# Minibinder variants against holo-[acyl-carrier-protein] synthase

The target is holo-[acyl-carrier-protein] synthase from Pelagibacter ubique.

Target sequence: MKILGIGVDIVENIRIHKSLKNVNFIKRVFSSSEILLAKKITNKKSFYSKRFAAKEAFSKAIGTGFRENLNFKDITVINDKLGKPSFVVTDKIKKIVKKRFKISSFNFFLSISDEKKYSVAYVILQKK

Starting binder: SRRDRRLLAFLRELVARRLGGTSPQVEEGLRAFVRIARRVPDKSERLARQLVQAMAEAAGAEDTPITREEIDADAAEILEILRSD

Structure prediction before any mutation:
Amino acid sequence: MKILGIGVDIVENIRIHKSLKNVNFIKRVFSSSEILLAKKITNKKSFYSKRFAAKEAFSKAIGTGFRENLNFKDITVINDKLGKPSFVVTDKIKKIVKKRFKISSFNFFLSISDEKKYSVAYVILQKK
Amino acid sequence: SRRDRRLLAFLRELVARRLGGTSPQVEEGLRAFVRIARRVPDKSERLARQLVQAMAEAAGAEDTPITREEIDADAAEILEILRSD
């Protein structure tokens, strides 16, 4: 009753590295704030692959995939001072969750691996 | 497979006990974990610990958080099932 969804995704980092050569891929998948932040990051491949896995897991946790007006770049991952990742819960995201689950109070939990070859993300959607 | 069915049954019970819910999205997530663990068996320990730790964080938003001992026990059971034939 309290938990509404679990999303799990794994991505080979090299696959994302290849895709990052295409600027159109970057612009379609990552938000403007993520792209700006990436300019300050030494290991851009790891930065982007972690976010890609997190966005895939997010779409699976809510069960829409990238349908119902949800695009990759609508999902933004941020970090706190200690580096803990989380999602920005925008009005668009609230509208999608409300429409799908008929709730207005919810929380996302995000866990992202720190692996050299793979990025693994777990997303848990919980009703408050 | 028998291992996959056993693992999925344990994960369903674990989610029911620790998180108090289910849905089609929860079921699909657990099945995705089983598929991923099968495809990268050399990472299974880390995958299991990550999953249980994510559940513990979600449960910890409640009044009764999961203890370190419980996290370790849950991860060990997942690993035992994953290593079985």

Every structure, and every verdict on whether a change strengthens, weakens or preserves binding, is computed rather than measured.

## Variant 1

The modeled change is Val40Leu, and it appears to enhance binding. This binder loop residue rests against target Ile10 and Tyr118 before and after. With the partners unchanged, the longer leucine probably fills the same hydrophobic patch more fully. This variant becomes the incumbent.

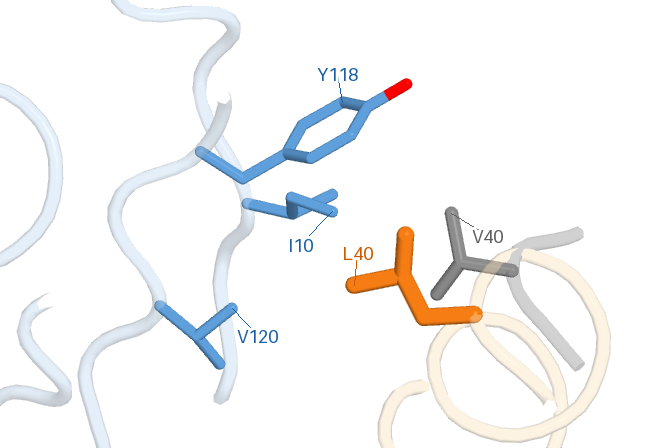
Val40Leu, with the old side chain in gray, the new one in orange, and target Ile10, Tyr118 and Val120 in blue. Throughout, dashed lines are the polar contacts of just the one model drawn; the text goes by what most predictions agree on, which may be fewer bonds.

## Variant 2

With Leu40Trp/Arg46Lys/Ala58Asn applied, predicted binding is sharply reduced. Binder Trp40 still meets target Ile10 and Tyr118, and Lys46 keeps the salt bridge to target Glu115. In helix 3, Asn58 puts a polar amide against target Ile3, Phe109 and Ile124. Burying that amide or accommodating the bulky tryptophan may be costly, but the effects are not separated. The incumbent stays.

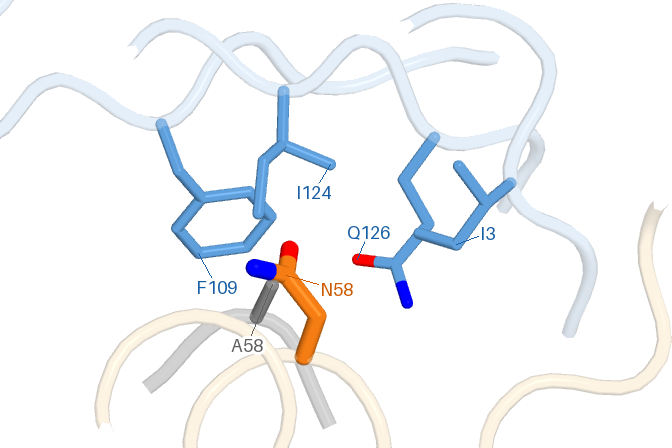
Ala58Asn with target Ile3, Phe109, Ile124 and Gln126.

## Variant 3

Should the binder carry Lys43His, its affinity is expected to hold roughly steady. This loop residue trades a salt bridge with target Glu115 for a hydrogen bond to the same residue. One polar contact seems to stand in for the other, and the incumbent keeps Lys43.

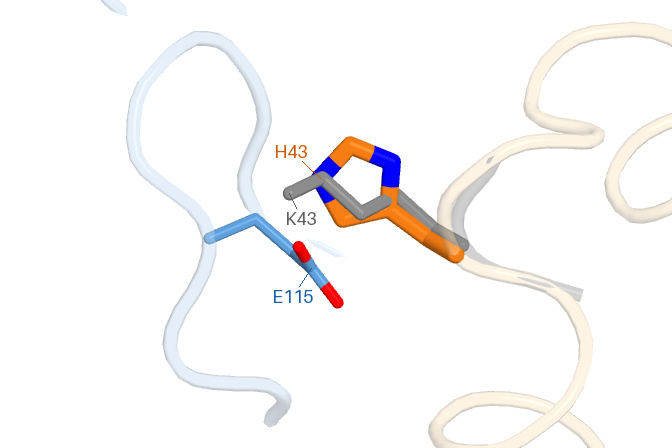
Lys43His beside target Glu115.

## Variant 4

In this binder, Ser23Asn/Ala54Leu/Arg68Ala boosts predicted binding. In helix 3, Ala54 only grazes target Ser111 and Ile124, whereas leucine spans two target strands, covering Phe109, Leu110, Ser111, Tyr122, Val123 and Ile124. Loop residue Asn23 keeps a hydrogen bond to the target backbone at Leu4 and adds one at Ile3. Binder position 68, in helix 4, makes no lasting contact either way.

Covering this largely hydrophobic sheet surface is the likeliest source of the gain, though the leucine is not tested alone. All three changes enter the incumbent.

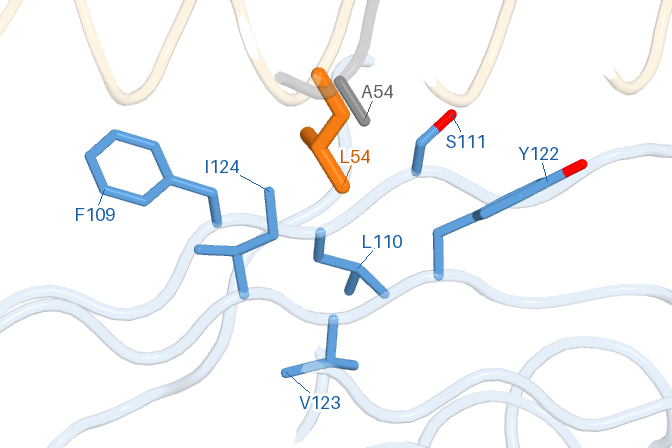
Ala54Leu with target Phe109 to Ser111 and Tyr122 to Ile124.

## Variant 5

Introduced into the incumbent, Gln25Gly/Gln50Thr/Ala58Val produces little net change in computed binding. Binder Thr50 loses the hydrogen bonds to target Ser111 and Ser113, and Val58 stays on target Phe109 and Ile124 but loses its backbone bond to target Gln126. In helix 2, Gly25 and Gly29 gain backbone hydrogen bonds with target Ile6, which may compensate. Nothing is carried forward.

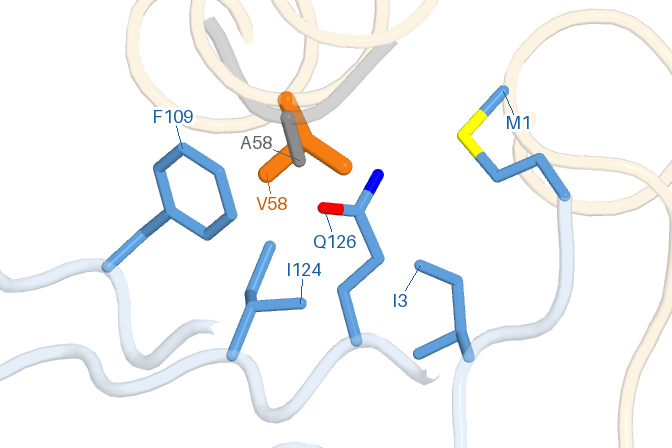
Ala58Val with target Met1, Ile3, Phe109, Ile124 and Gln126.

## Variant 6

Here the model carries Ala32Asp/Gln53Asp/Thr64Gln, and predicted binding appears unaffected. In helix 2, Asp32 exchanges nonpolar contact with target Val8 for a salt bridge to target Lys60. Possibly offsetting this, binder Arg35 now sits near that like-charged lysine, and binder Arg46 loses its bridge to target Glu115. The other two changes hardly engage the target. The incumbent stands.

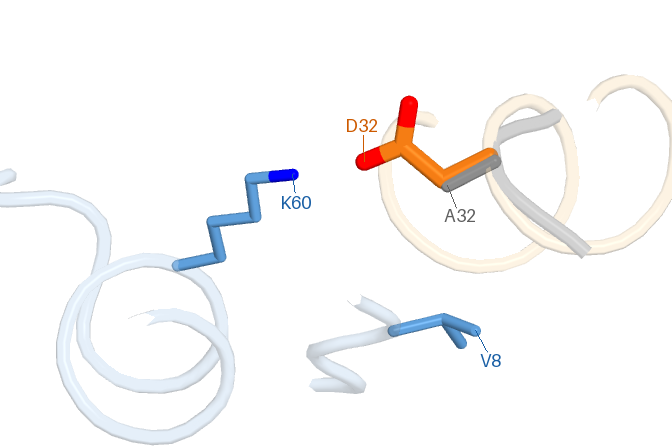
Ala32Asp with target Val8 and Lys60.

## Variant 7

With Leu19Ile/Gln25Tyr/Leu40Val/Glu57Met applied, binding is predicted to weaken. Binder Tyr25 gains contact with target Phe101 and a hydrogen bond to target Arg100. However, Ile19 in helix 1 loses a backbone bond to target Ile3, and Met57 in helix 3 cannot form the salt bridge to target Lys84. These losses, with the reversal of variant 1, plausibly outweigh the tyrosine's contacts. The variant is dropped.

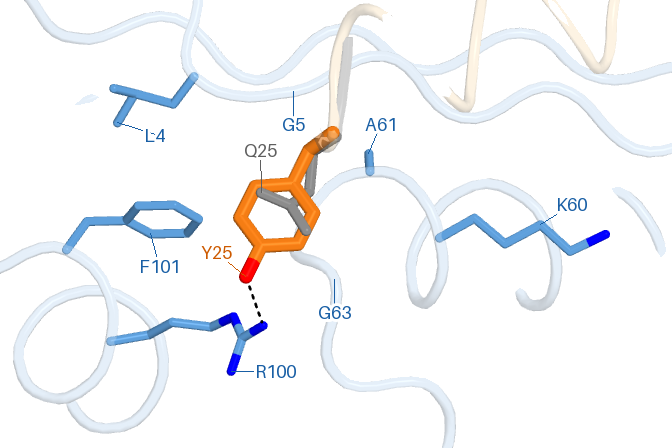
Gln25Tyr with nearby target residues including Gly63, Arg100 and Phe101.

## Variant 8

Should the binder carry Arg39Tyr/Leu54Thr/Glu62Tyr, its affinity is expected to fall. The small, polar Thr54 retains only target Ile124 from the patch that leucine covers. The tyrosines add hydrogen bonds, Tyr39 to target Tyr118 and Tyr62 to target Gln126 and the Lys2 backbone. These apparently cannot make up for the uncovered sheet, although they may carry costs of their own. The incumbent stays.

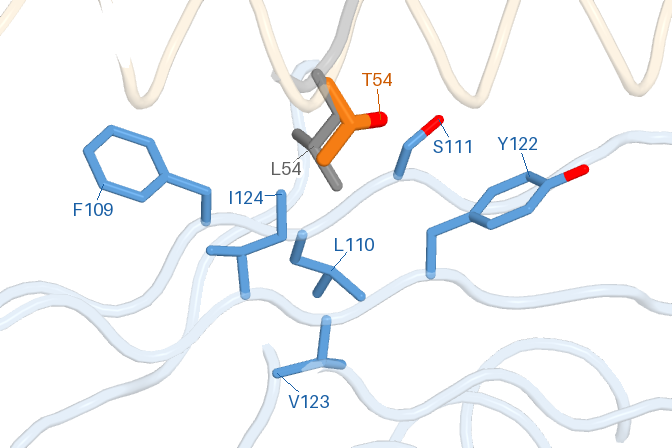
Leu54Thr with target Phe109 to Ser111 and Tyr122 to Ile124.

## Variant 9

In this binder, Glu57Leu slightly reduces modeled binding. Leucine still lies against target Phe109 but gives up the salt bridge to target Lys84, and binder Gln50 loses its hydrogen bonds to target Ser111 and Ser113. This suggests a modest benefit from an acid facing the lysine. Glu57 is retained.

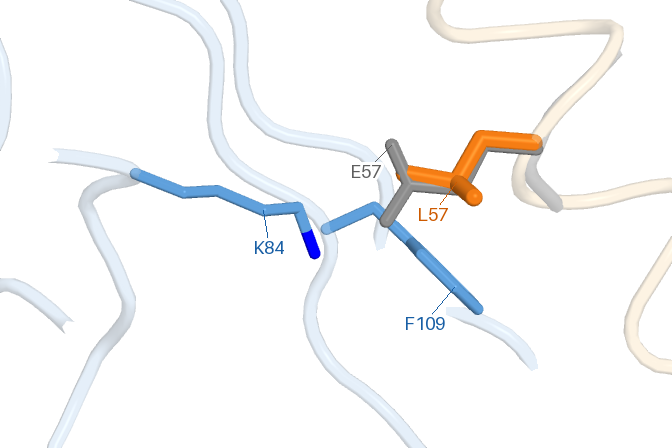
Glu57Leu with target Lys84 and Phe109.

## Variant 10

Introduced into the incumbent, Ala59Leu produces a large loss in predicted binding. The helix 3 alanine only brushes target Gln126, while leucine reaches target Ile3. Meanwhile, binder Val15 loses its contact with that isoleucine, and binder Asn23 loses its hydrogen bond to it. The larger side chain may be crowding an occupied corner and displacing its neighbors. The incumbent keeps Ala59.

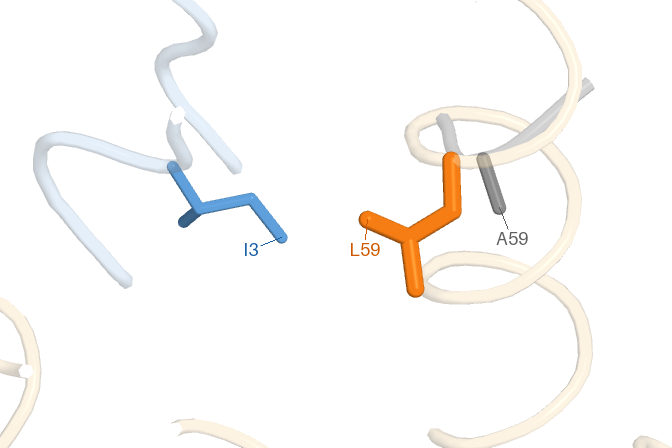
Ala59Leu beside target Ile3.

## Variant 11

The modeled combination is Leu19Ala/Leu40Gly/Arg46Pro/Glu57Arg, and it appears to impair binding severely. Binder Gly40 has no side chain to cover target Ile10 and Tyr118. Pro46 loses the salt bridge to target Glu115 and may strain helix 3, while Arg57 brings positive charge close to target Lys84. Ala19 still touches target Ile3, with less bulk. Any of these could contribute, and none is kept.

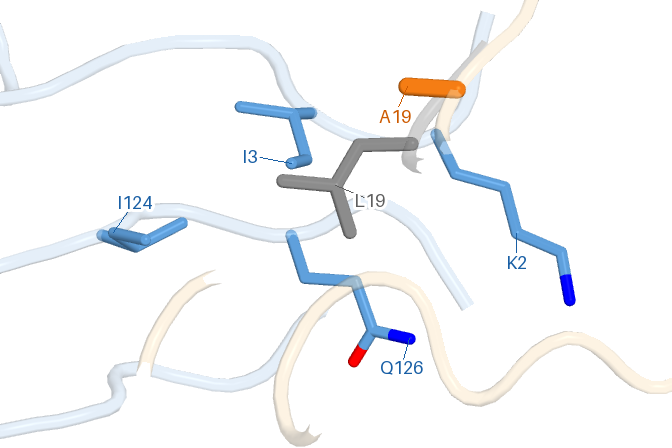
Leu19Ala with target Lys2, Ile3, Ile124 and Gln126.

## Variant 12

With Asn23Ser applied, computed binding is essentially maintained. Serine hydrogen bonds to the target backbone at Leu4 but no longer at Ile3. The extra bond thus seems dispensable, which strengthens the case for binder Leu54 in variant 4. Asn23 remains in the incumbent.

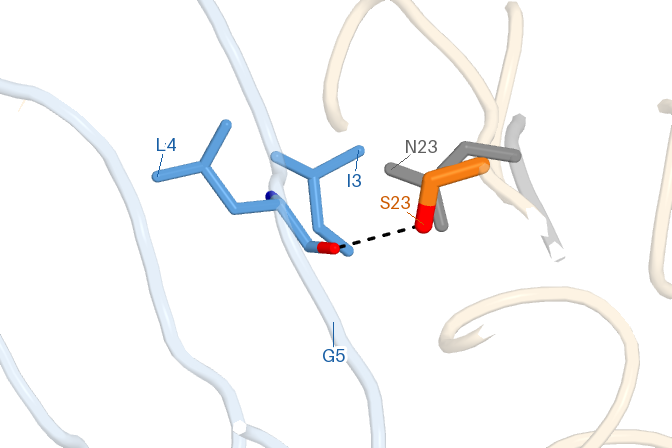
Asn23Ser with target Ile3, Leu4 and Gly5.

## Variant 13

Should the binder carry Ile36Asn/Arg39Ile/Gln50Lys/Glu62Tyr, its affinity is predicted to drop. In helix 2, Ile36 covers target Val8, Asp9, Ile10 and Val120, of which the polar asparagine keeps only Ile10. Binder Lys50 loses the hydrogen bonds to target Ser111 and Ser113. Ile39 adds target Tyr118, and Tyr62 reaches target Asn107, Lys127 and Lys128, but these peripheral gains seem not to repay the central losses. The incumbent stands.

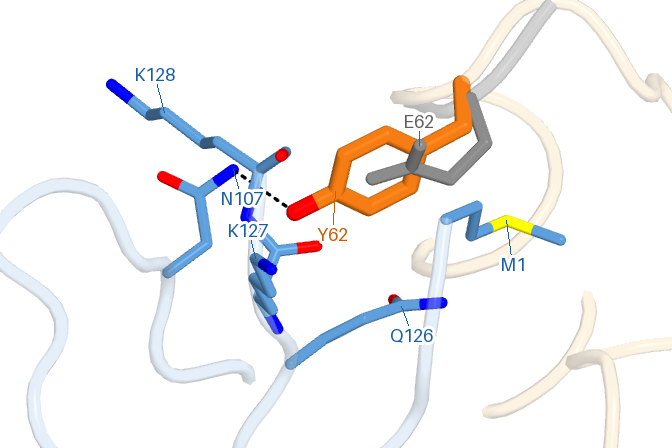
Glu62Tyr with target Met1, Asn107, Gln126, Lys127 and Lys128.

## Variant 14

In this binder, Ala37Val/Gln50Asp/Ala59Arg/Leu79Val does not appreciably alter predicted binding. Binder Asp50 keeps a hydrogen bond to target Ser113 and contact with target Tyr122, while both new valines stay off the interface. Arg59 only skims target Met1 and Gln126. Unlike Leu59, it does not press on target Ile3, which may explain why this large residue is tolerated. The changes are not adopted.

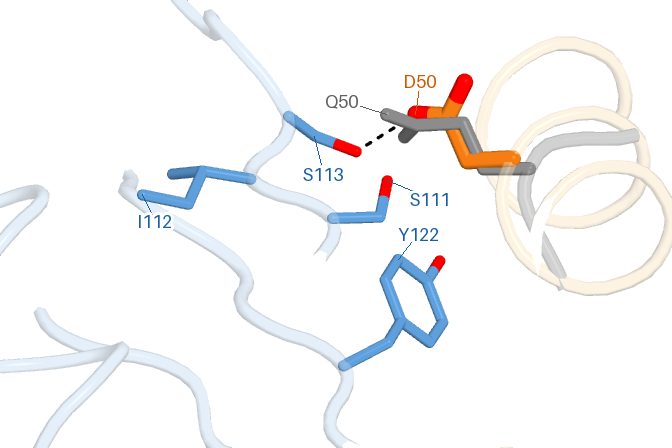
Gln50Asp with target Ser111, Ile112, Ser113 and Tyr122.

## Variant 15

Introduced into the incumbent, Ile36Val/Leu51Phe/Met55Ile/Gly60Ala produces a slight gain in modeled binding. In helix 3, Phe51 keeps target Tyr122 and extends to target Ile6. Binder Val36 covers less than isoleucine but preserves hydrophobic contact with target Ile10 and Val120. Ile55 scarcely reaches target Ile124, and Ala60, without a stable contact, may steady its helix. The source of the gain is unresolved, and all four changes enter the incumbent.

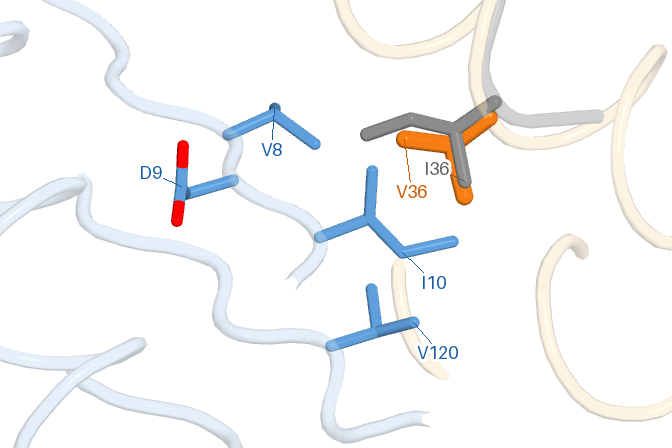
Ile36Val with target Val8, Asp9, Ile10 and Val120.

## Variant 16

This model carries Asn23Ser/Leu40Val/Ile55Met, and predicted binding appears about the same. Binder Ser23 loses target Met1 and the bond to target Ile3, Val40 keeps target Tyr118 but loses Ile10, and Met55 remains marginal. A new salt bridge from binder Arg39 to target Glu12 may compensate, so leucine's advantage at position 40 seems to depend on context. The incumbent is unchanged.

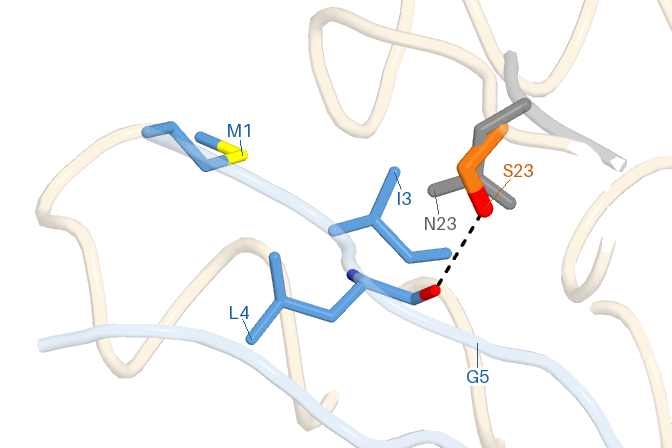
Asn23Ser with target Met1, Ile3, Leu4 and Gly5.

## Variant 17

With Thr64Gln applied, binding is predicted to be maintained. Neither side chain at this binder loop position makes a persistent target contact, which fits the neutral result. Thr64 stays.

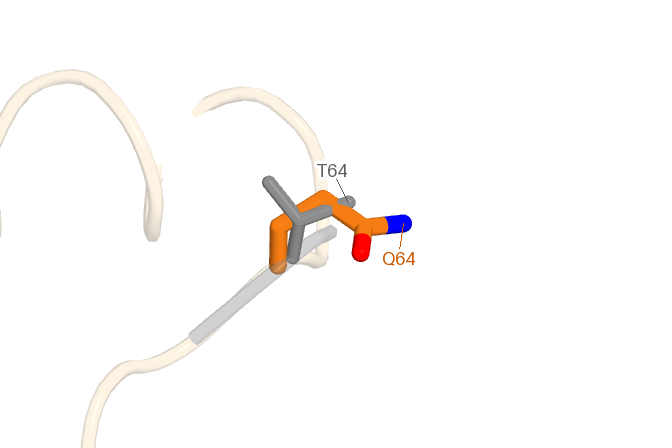
Thr64Gln, with no target residue near enough to draw.

## Variant 18

Should the binder carry Leu47Met/Leu54Met/Glu62Asn, its affinity is expected to stay about level. Binder Met54 covers leucine's patch except for target Ser111, suggesting that another long hydrophobic residue can serve. Met47 leaves target Val120 and rests on target Tyr122, and Asn62 replaces a salt bridge to target Lys2 with a hydrogen bond. The incumbent stands.

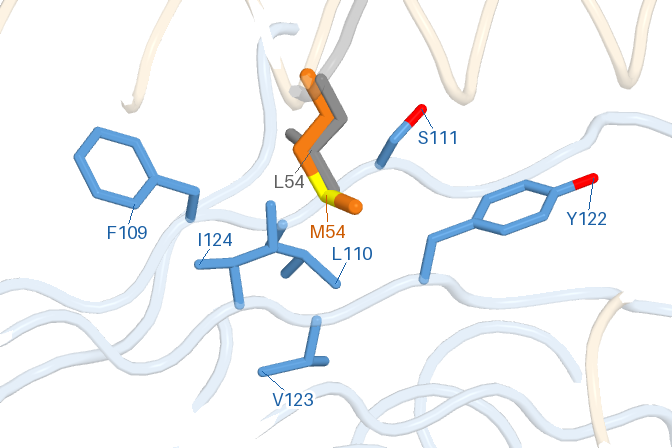
Leu54Met with target Phe109 to Ser111 and Tyr122 to Ile124.

## Variant 19

In this binder, Phe51Ala leaves computed binding largely unaltered. Alanine loses target Ile6 but still touches target Tyr122. The ring therefore seems unnecessary, casting doubt on it as the source of the gain in variant 15. The incumbent keeps Phe51.

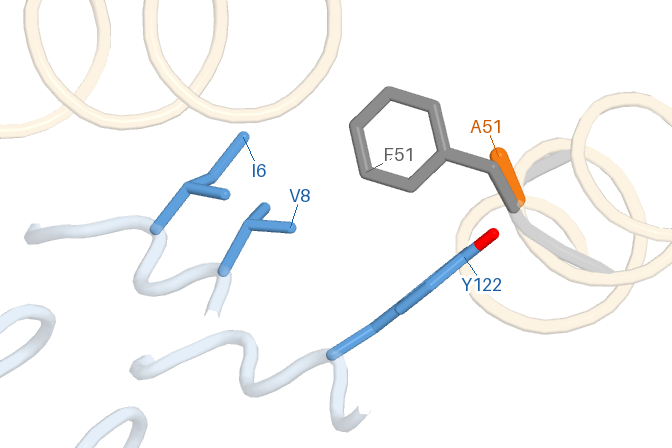
Phe51Ala with target Ile6, Val8 and Tyr122.

## Final design

The best design is variant 15, predicted to bind far better than the start, with a confidently modeled interface. It carries Ser23Asn/Ile36Val/Val40Leu/Leu51Phe/Ala54Leu/Met55Ile/Gly60Ala/Arg68Ala.

Final sequence: SRRDRRLLAFLRELVARRLGGTNPQVEEGLRAFVRVARRLPDKSERLARQFVQLIAEAAAAEDTPITAEEIDADAAEILEILRSD

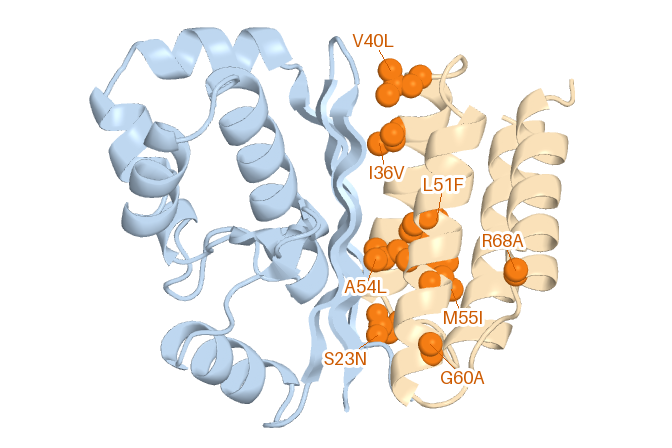
The final complex, with the target in pale blue, the binder in pale orange, and side chains that differ from the start as orange spheres.

## What this target wants

The predictions chiefly favor hydrophobic coverage of the target's strands. Binder position 54 suits leucine or methionine, long enough to span target Phe109, Tyr122 and Ile124. Position 40 suits leucine against target Ile10 and Tyr118, with valine sometimes adequate, and position 36 suits valine or isoleucine over target Ile10 and Val120. Position 58 accepts alanine or valine. Binder Leu19, Val26 and Phe33 extend the nonpolar face, though none is tested alone.

Around this core, the models favor complementary polar residues: an acid at binder position 57 facing target Lys84, and basic or hydrogen-bonding residues at 43 and 46 facing target Glu115. Binder positions 23, 50, 51 and 64 tolerate some variation.

The clearest change to avoid is leucine at position 59, which appears to disturb contacts around target Ile3. Combined variants also argue, less directly, against polar residues at 36, 54 and 58, glycine or tryptophan at 40, proline at 46 and arginine at 57. In these predictions, extra hydrogen bonds at the rim do not rescue designs that put polar residues in the hydrophobic core.